# Reshaping a nanobody's loops against a CENP-V/GFA domain

The target was a CENP-V/GFA domain-containing protein from Gammaproteobacteria, possibly just one domain of it.

Target sequence: MYASCLCGQVKLVIKTAFISSSICHCQQCQKSHGAASAAYGVALKSEVEWLSGKKRVRKFASSERVRRGFCKDCGTNIYFYHKDHPNHLDIPLAILDTKPNLTPQCHIFVDSKVGWDPILDDLPQHAQSC

Starting nanobody sequence: ELQLVESGGGLVQAGGSLTVSCAASGRTEDIYYMAWSRQAPGKERELVAGINTYGRTRYADTVKGRFTISRDNAKNTLYLQMNSLKPEDTAMYYCAADGLLPSSNAEDYDYWGQGTQVTVSG

Structure prediction before any mutation:
Amino acid sequence: MYASCLCGQVKLVIKTAFISSSICHCQQCQKSHGAASAAYGVALKSEVEWLSGKKRVRKFASSERVRRGFCKDCGTNIYFYHKDHPNHLDIPLAILDTKPNLTPQCHIFVDSKVGWDPILDDLPQHAQSC
Amino acid sequence: ELQLVESGGGLVQAGGSLTVSCAASGRTEDIYYMAWSRQAPGKERELVAGINTYGRTRYADTVKGRFTISRDNAKNTLYLQMNSLKPEDTAMYYCAADGLLPSSNAEDYDYWGQGTQVTVSG
Repeated sequence: MYASCLCGQVKLVIKTAFISSSICHCQQCQKSHGAASAAYGVALKSEVEWLSGKKRVRKFASSERVRRGFCKDCGTNIYFYHKDHPNHLDIPLAILDTKPNLTPQCHIFVDSKVGWDPILDDLPQHAQSC
Repeated sequence: ELQLVESGGGLVQAGGSLTVSCAASGRTEDIYYMAWSRQAPGKERELVAGINTYGRTRYADTVKGRFTISRDNAKNTLYLQMNSLKPEDTAMYYCAADGLLPSSNAEDYDYWGQGTQVTVSG
């Protein structure tokens, strides 16, 4: 699977299938993406590489254990990294240039869900992670 | 604050062997991927070999079977064993590191050493 930012400067490849996928409704995802929720695929970090534009990526600590990377030129969110899962890298599904090989299997952190965008699917809903 | 220092370069005859090393100091907990790149005079920098924190390795086709990359995480030291050296292996060898992922672009790494010269004669 290939992914890129809006301006095309940042490109990465995910060499294997996502091991899990979810739609996150937490406030950090809402604020980071400017959206009601964010869909992620969890990749094995060993199967992901930068193709170009890595130096255009800025990271920040959204909490003590979480790092989020984005393109400094266009603002696209590139990754989510949790230090408690050092072998995982979470990729927003919306930045994929190829069809995702695994789609969301659940909604997480639903207690923070916005009131104006109802969940209309039959996927499981969790107060925390799946 | 992560610093990379290469050593072990020198002059060697064709068919010979040499090991170069790279000592990491400072914020070594920020290292995920380490690589060797090289640049000969008048040529573009190219990736030679890379290794992640779990020991998974990659090699350029031009060095495969002749070079071995290894890493001692306890000593924060990267090694490149170069065997069956050829004059075309003559280059400045650079140690590079990334805190998150490998890069297939030879110049797109977070941290760099100053390089060590390897010269292959004959």

All structures and binding outcomes here were model predictions, and experiments might show something different. Residues are numbered sequentially along each chain, without an antibody numbering scheme.

The target's site centred on a strand running from V48 to S52, including the acidic E49 and aromatic W50. Around it lay Y79, L89 and the lysines K45, K54, K55 and K59. The nanobody's third binding loop, CDR3, made most of the contacts, supported by CDR1 and CDR2. Each variant was built from, and compared with, the best design so far, called the working design.

## The hydrophobic surface beside the strand

The first variant combined L100V, S103Y and D108P. Binder L100 had rested against target K45, Y79, Y81 and L89, S103 against target W50, and D108 had hydrogen-bonded to the target backbone from G53 to K55. The variant's predicted grip loosened sharply. No reliable bound structure emerged, so the loss could not be traced to any one substitution.

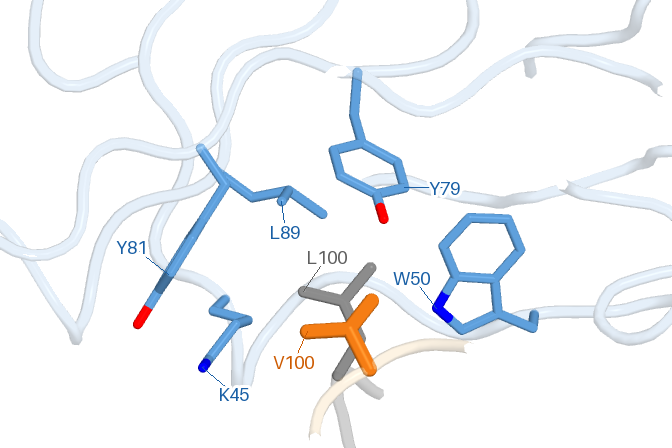
L100V is shown with the old side chain gray, the new one orange, and target residues including Y79, Y81 and L89 blue. Throughout, dashed lines are the polar contacts of just the one model drawn; a bond that most other predictions lack is treated as absent in the text.

R58S and L100Y changed the same leucine along with a CDR2 arginine, which had formed a salt bridge with target E49 while lying near the like-charged target K15. The binder bearing them was predicted to underperform the working design by a wide margin. Its placement was uncertain; a lost charge pair and an oversized ring were both plausible causes.

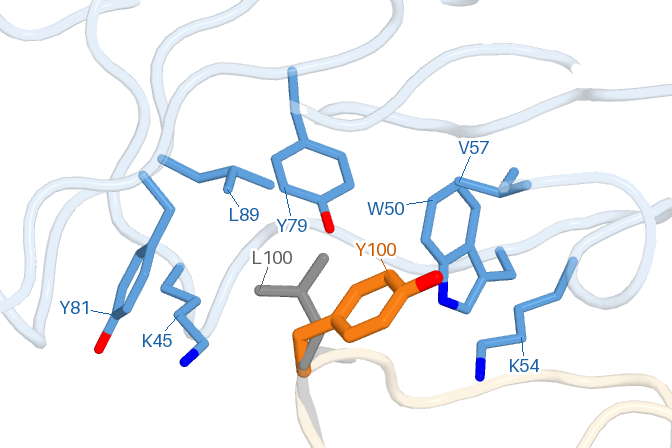
L100Y is overlaid on the earlier pose, beside target W50, Y79 and L89.

Y32A, Y54L and L101W involved all three loops. Binder Y32 had touched target K45, binder Y54 had hydrogen-bonded to target N87, and L101 had lain against target V48, W50 and L89. The modelled interaction lost much of its strength. Tryptophan may have crowded the strand, but there was no dependable structure to check, and two tyrosines had also gone.

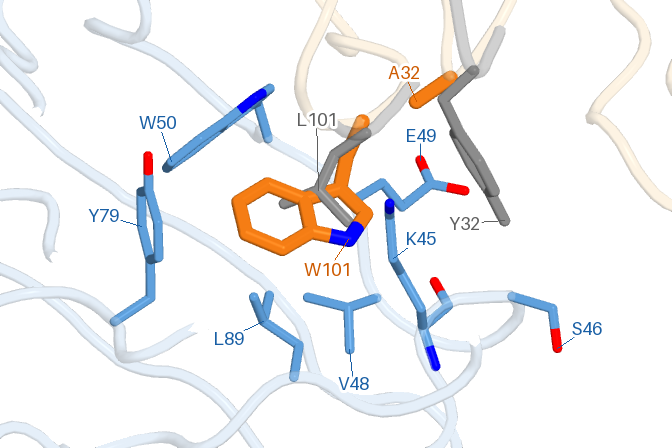
L101W and Y32A are overlaid on the earlier pose, near target K45, V48 and W50.

## The strand edge at target E49 and W50

S104R replaced a serine that had hydrogen-bonded to the backbone of target W50 through both its own backbone and its hydroxyl. The predicted consequence was stronger binding, and S104R entered the working design. Arginine kept the backbone pairing, added a salt bridge with target E49 and leaned on target L51. Its long, positively tipped side chain probably suited this combination of acidic and nonpolar neighbours.

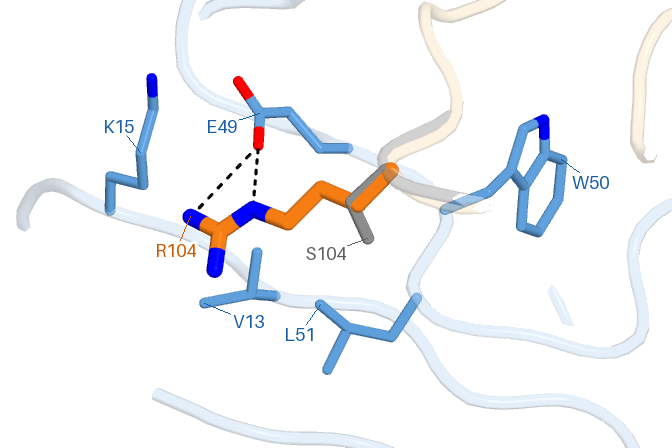
S104R appears with target E49, W50 and L51.

Next came L101I, R104P and D110E, altering the leucine on target V48, W50 and L89, the new arginine, and an aspartate paired with target K54. The computed grip loosened. I101 touched more of the target and E110 paired with target K59, but P104 only grazed the strand. Proline has neither a charge nor a backbone NH to donate, which may have outweighed any gains.

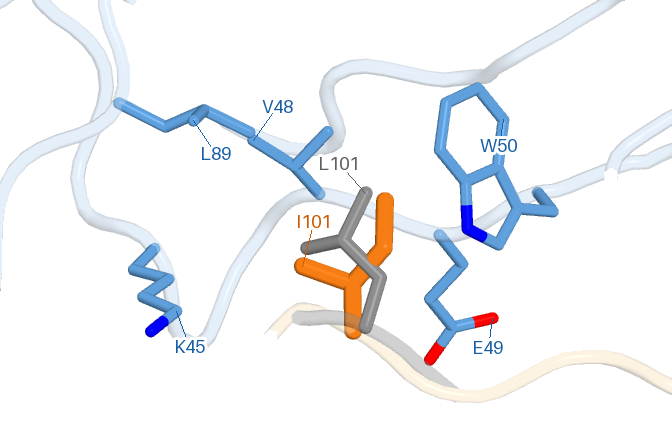
L101I appears among target V48, W50 and L89.

G99D and S103F enlarged a glycine that had brushed target K45 and the serine on target W50. The binder bearing both underperformed the working design in the prediction. D99 formed salt bridges with target K54 and K59, and F103 lay against target W50 and K54. However, binder D108 lost its hold on target K54, and binder P102 its packing on target E49. The new contacts may have cost more than they supplied.

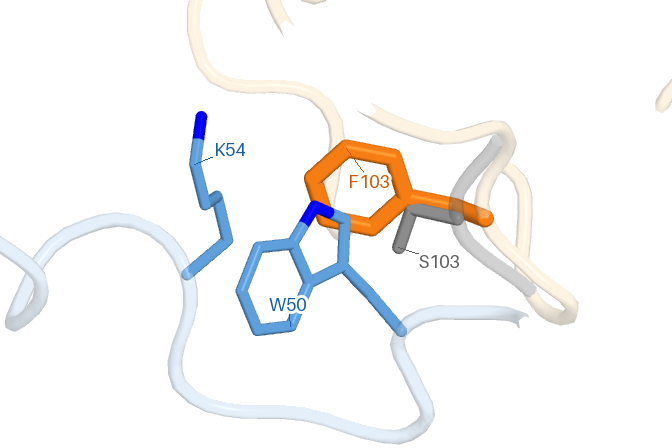
S103F appears beside target W50 and K54.

## The middle of CDR3 and its neighbours

L100M, R104Y and D110Q replaced the leucine on target Y79, Y81 and L89 and the residues paired with target E49 and K54, respectively. The predicted interaction weakened greatly, leaving no trustworthy pose. Removing two charges that complemented the target was a possible cause, inseparable here from the methionine's effect.

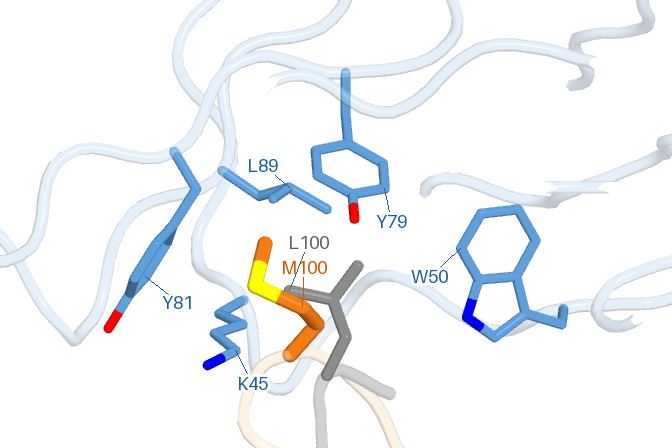
L100M appears with target Y79, Y81 and L89.

L100I changed only that leucine, which had also touched target K45 and hydrogen-bonded to it through the binder backbone. The modelled grip loosened drastically, and the binder could not be placed reliably. Isoleucine matches leucine in size but branches closer to the backbone, so shape apparently mattered here beyond hydrophobicity.

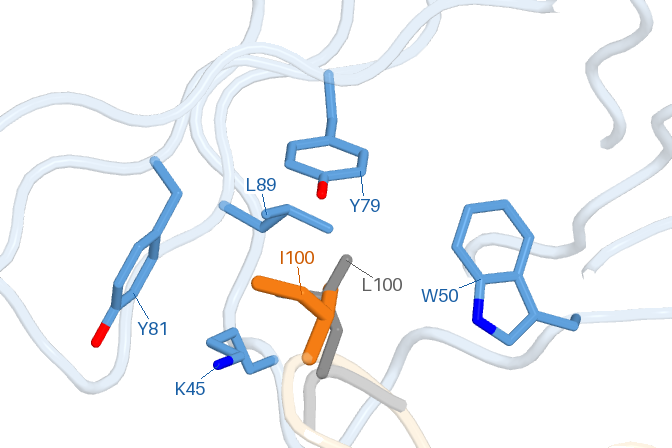
L100I appears with target K45, Y79 and L89.

N52R, Y54W and P102K came together. Binder N52 had skimmed target S46, binder Y54 had skimmed target P86 and N87, and P102 had rested on target E49 while pairing backbones with target W50. This binder was predicted to fall far short of the working design. Its pose was unresolved, though added CDR2 bulk or the loss of proline's rigidity could have disturbed the fit.

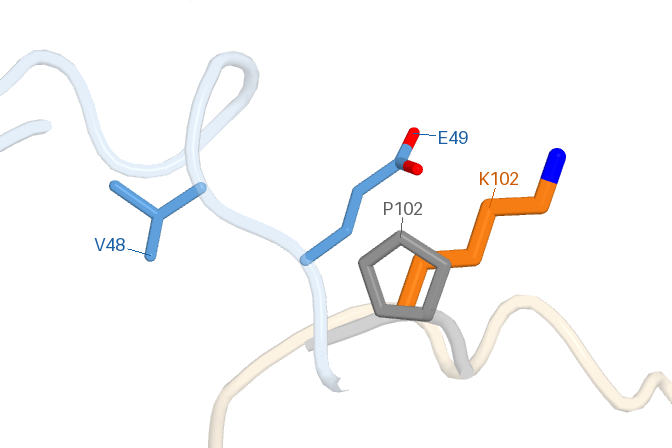
P102K appears beside target V48 and E49.

## The charged contacts at target K54 and E49

D98E lengthened an acidic side chain that had formed a salt bridge with target K54. The computed consequence was much weaker binding, with no dependable pose. Since the charge was unchanged, the extra methylene probably upset the geometry of the salt bridge or of the loop itself.

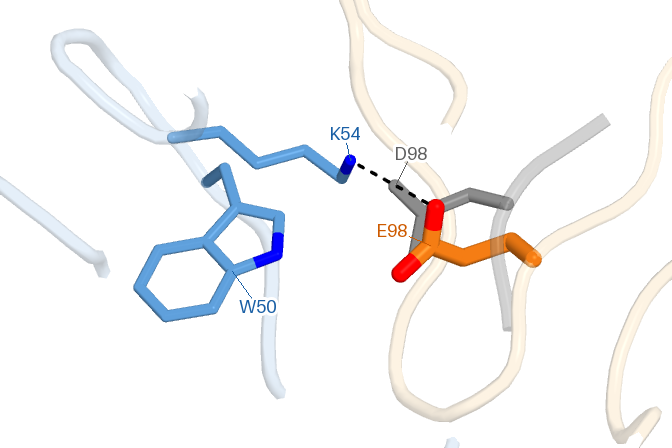
D98E appears near target W50 and K54.

R104Y, alone this time, replaced the arginine that engaged target E49, W50 and L51. The predicted grip slackened severely. Tyrosine retained the backbone bond and touched target E49 and L51, but made no salt bridge. That loss likely contributed, yet the contacts did not explain the size of the drop, since serine had also lacked the bridge at a smaller cost.

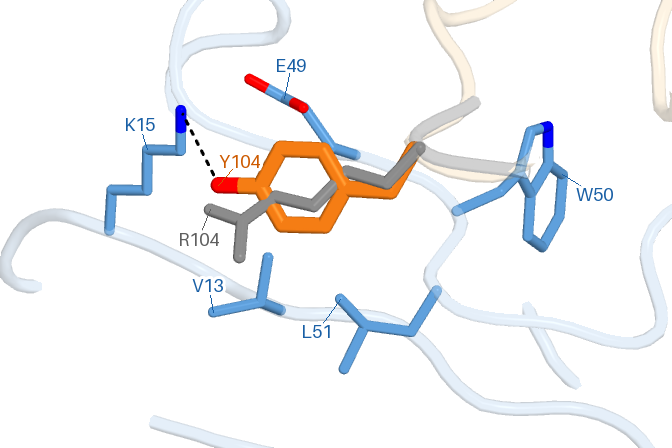
R104Y appears with target E49, W50 and L51.

D108T and D110A removed two aspartates, the former hydrogen-bonded to the backbone of target G53 and K54, the latter paired with that lysine's charge. The modelled interaction lost considerable strength and had no well-defined arrangement. This lysine-rich region plausibly needed acidic partners, although the two substitutions could not be judged separately.

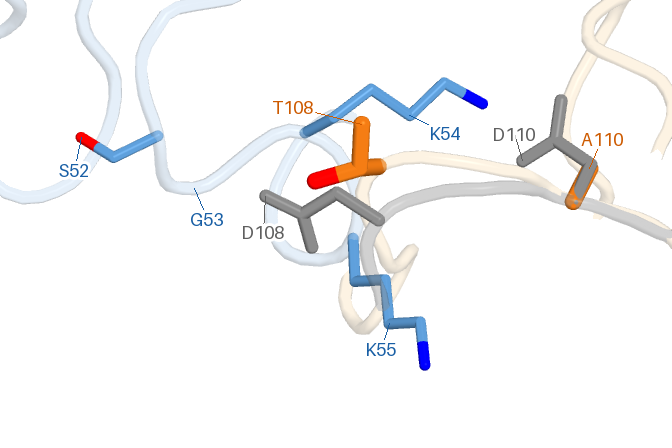
D108T and D110A are overlaid on the earlier pose, near target G53, K54 and K55.

## The surface around target W50

Y32F, L101G and S103F changed the tyrosine on target K45, the leucine on target V48, W50 and L89, and the serine on target W50. The binder bearing them was predicted to outperform the working design, and all three were carried forward. F32 touched target K45 and S46, F103 covered target W50 and K54, and G101 made little contact. Binder G99 gained a backbone hydrogen bond to target K45, while L100 left target Y81.

S103F had earlier belonged to a losing pair. Perhaps glycine now gave the loop freedom to seat the ring, but no variant isolated these contributions.

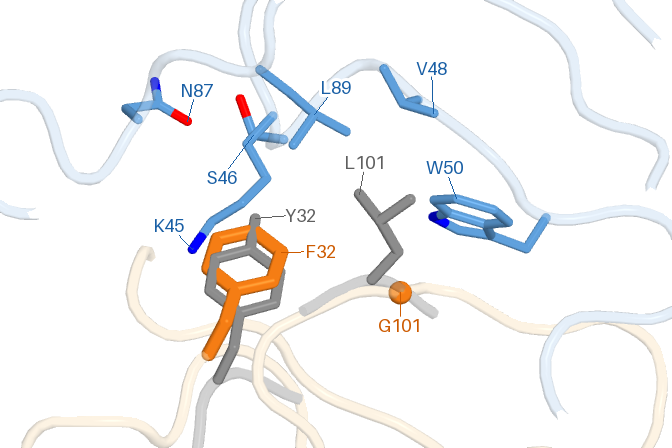
L101G and Y32F appear with target K45, S46, V48 and W50.

D30S, L100I and F103Y altered an aspartate that grazed target K83, the leucine now resting on target W50, Y79 and L89, and the ring on target W50 and K54. The computed grip loosened greatly, and no credible pose remained. Given its earlier result, L100I was the leading suspect, though the others may have contributed.

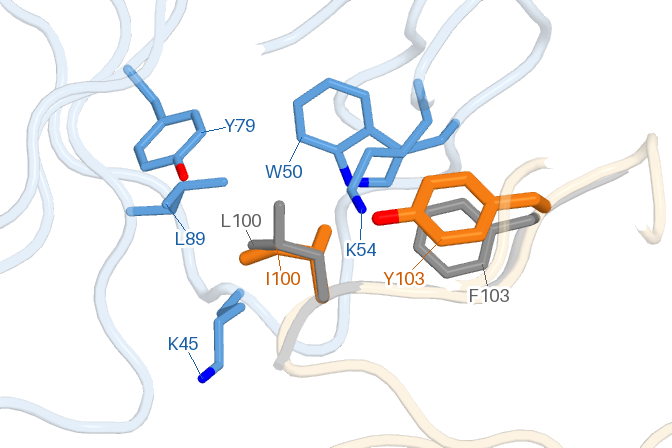
L100I and F103Y are overlaid on the earlier pose, beside target W50, K54 and Y79.

L100I was then made alone, at the same contact with target W50, Y79 and L89. The predicted interaction again lost much of its strength. With the binder once more lacking a reliable position, the neighbouring glycine had apparently not relaxed the preference for leucine.

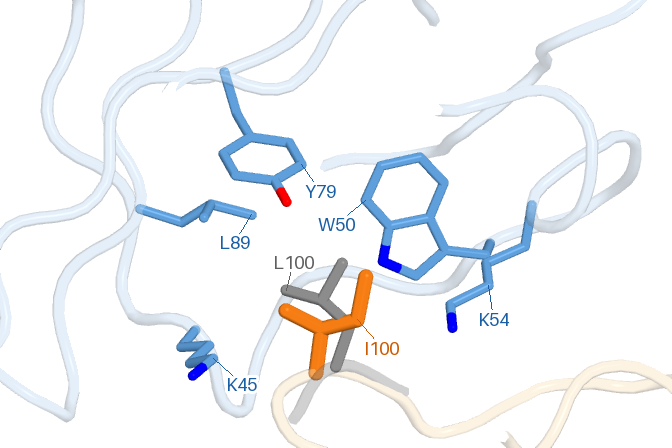
L100I appears with target W50, Y79 and L89.

## The flanks of CDR3

A106V enlarged a residue that had no consistent contact with the target. The predicted consequence was roughly preserved binding, and the working design kept alanine. Valine likewise made no steady contact, which probably explained the tolerance. Binder L100 gained contact with target K54 and binder E107 a salt bridge with target K55, without evident benefit.

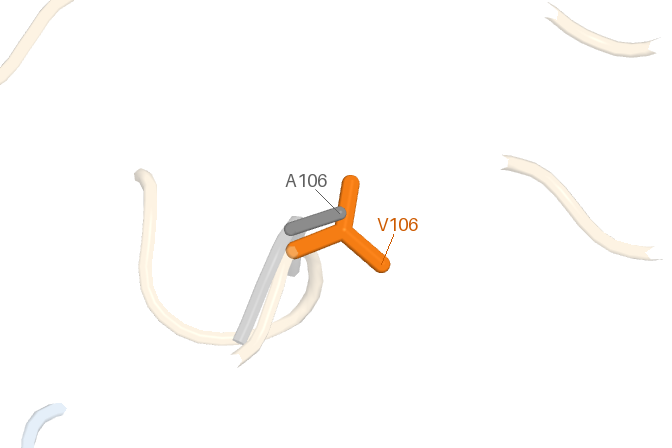
A106V appears with no target residue close enough to draw.

L100H and N105I replaced the leucine on target W50, Y79 and L89 and an asparagine that scarcely reached target L51. The binder bearing them fell far below the working design in the prediction and could not be positioned with confidence. A polar histidine would plausibly fit this hydrophobic patch poorly, but N105I was never tested alone.

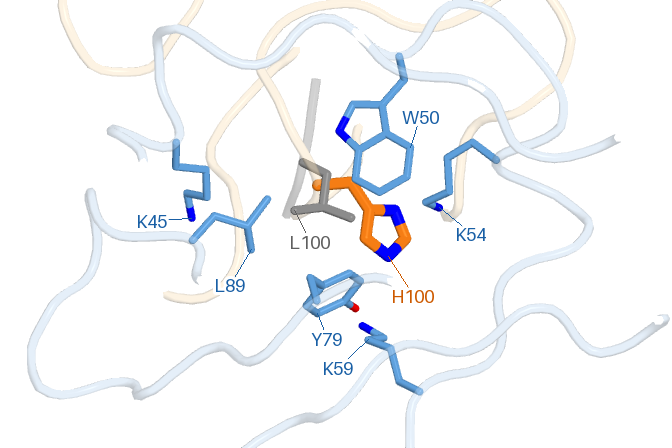
L100H is overlaid on the earlier pose, near target W50, Y79 and L89.

G99D and D110E changed the glycine whose backbone bonded to target K45 and the aspartate paired with target K54. The modelled interaction gained strength, and both substitutions were kept. D99 preserved the backbone bond and added a salt bridge with target K59, while E110 only brushed target K54 and K59. Binder D108 also gained a hydrogen bond to the backbone of target G53.

The new charge pair was a plausible reason, although neither substitution could take sole credit. Each had appeared in a losing variant, suggesting that the accompanying residues mattered.

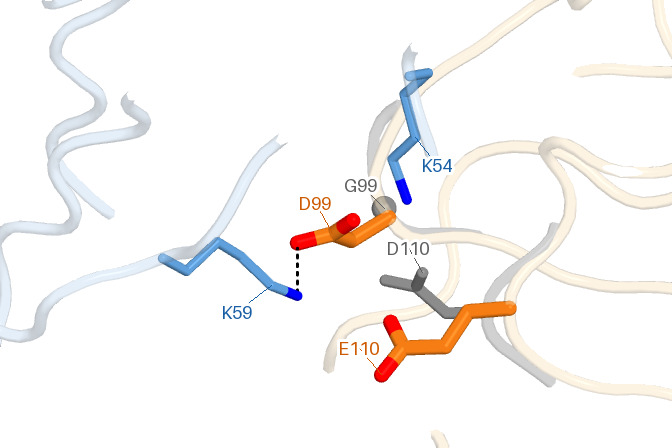
G99D and D110E appear with target K54 and K59.

## The assembled interface

The best design overall carried Y32F, G99D, L101G, S103F, S104R and D110E. It was predicted to bind far better than the starting nanobody, with a confidently modelled interface.

Final sequence: ELQLVESGGGLVQAGGSLTVSCAASGRTEDIFYMAWSRQAPGKERELVAGINTYGRTRYADTVKGRFTISRDNAKNTLYLQMNSLKPEDTAMYYCAADDLGPFRNAEDYEYWGQGTQVTVSG

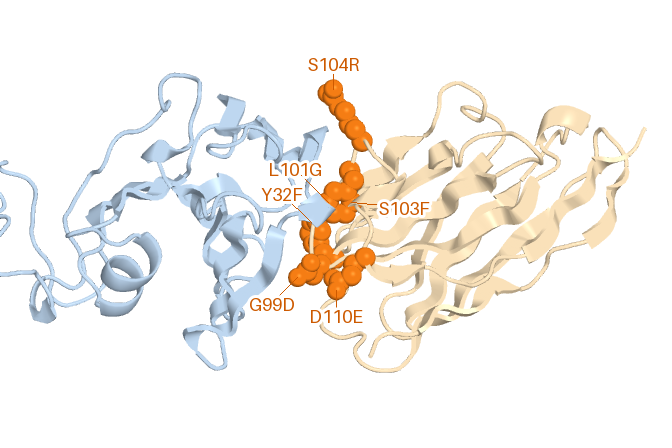
The whole final complex shows the target in pale blue, the binder in pale orange and the changed side chains as orange spheres.

## What this target wanted from a binder

The predictions favored a CDR3 that paired with the backbone of target W50 through binder P102 and R104, with the arginine also reaching target E49. They favored leucine specifically at binder position 100, against target W50, Y79 and L89. Phenylalanines at binder positions 32 and 103, with glycine at 101, were favored as a set.

Around this centre, the preferred design matched the target's charges. Binder D98 and D99 paired with target K54 and K59, binder D108 held the target backbone from G53 to K55, and binder R56 and R58 met target E47 and E49.

The clearest substitutions to avoid were L100I, D98E and R104Y, each predicted to be very costly alone. Combinations that removed binder P102 or D108, or put proline at 104, also fared poorly. Against this target, the predictions rewarded an intact backbone pairing and side chains of suitable length and branching, as well as suitable charge.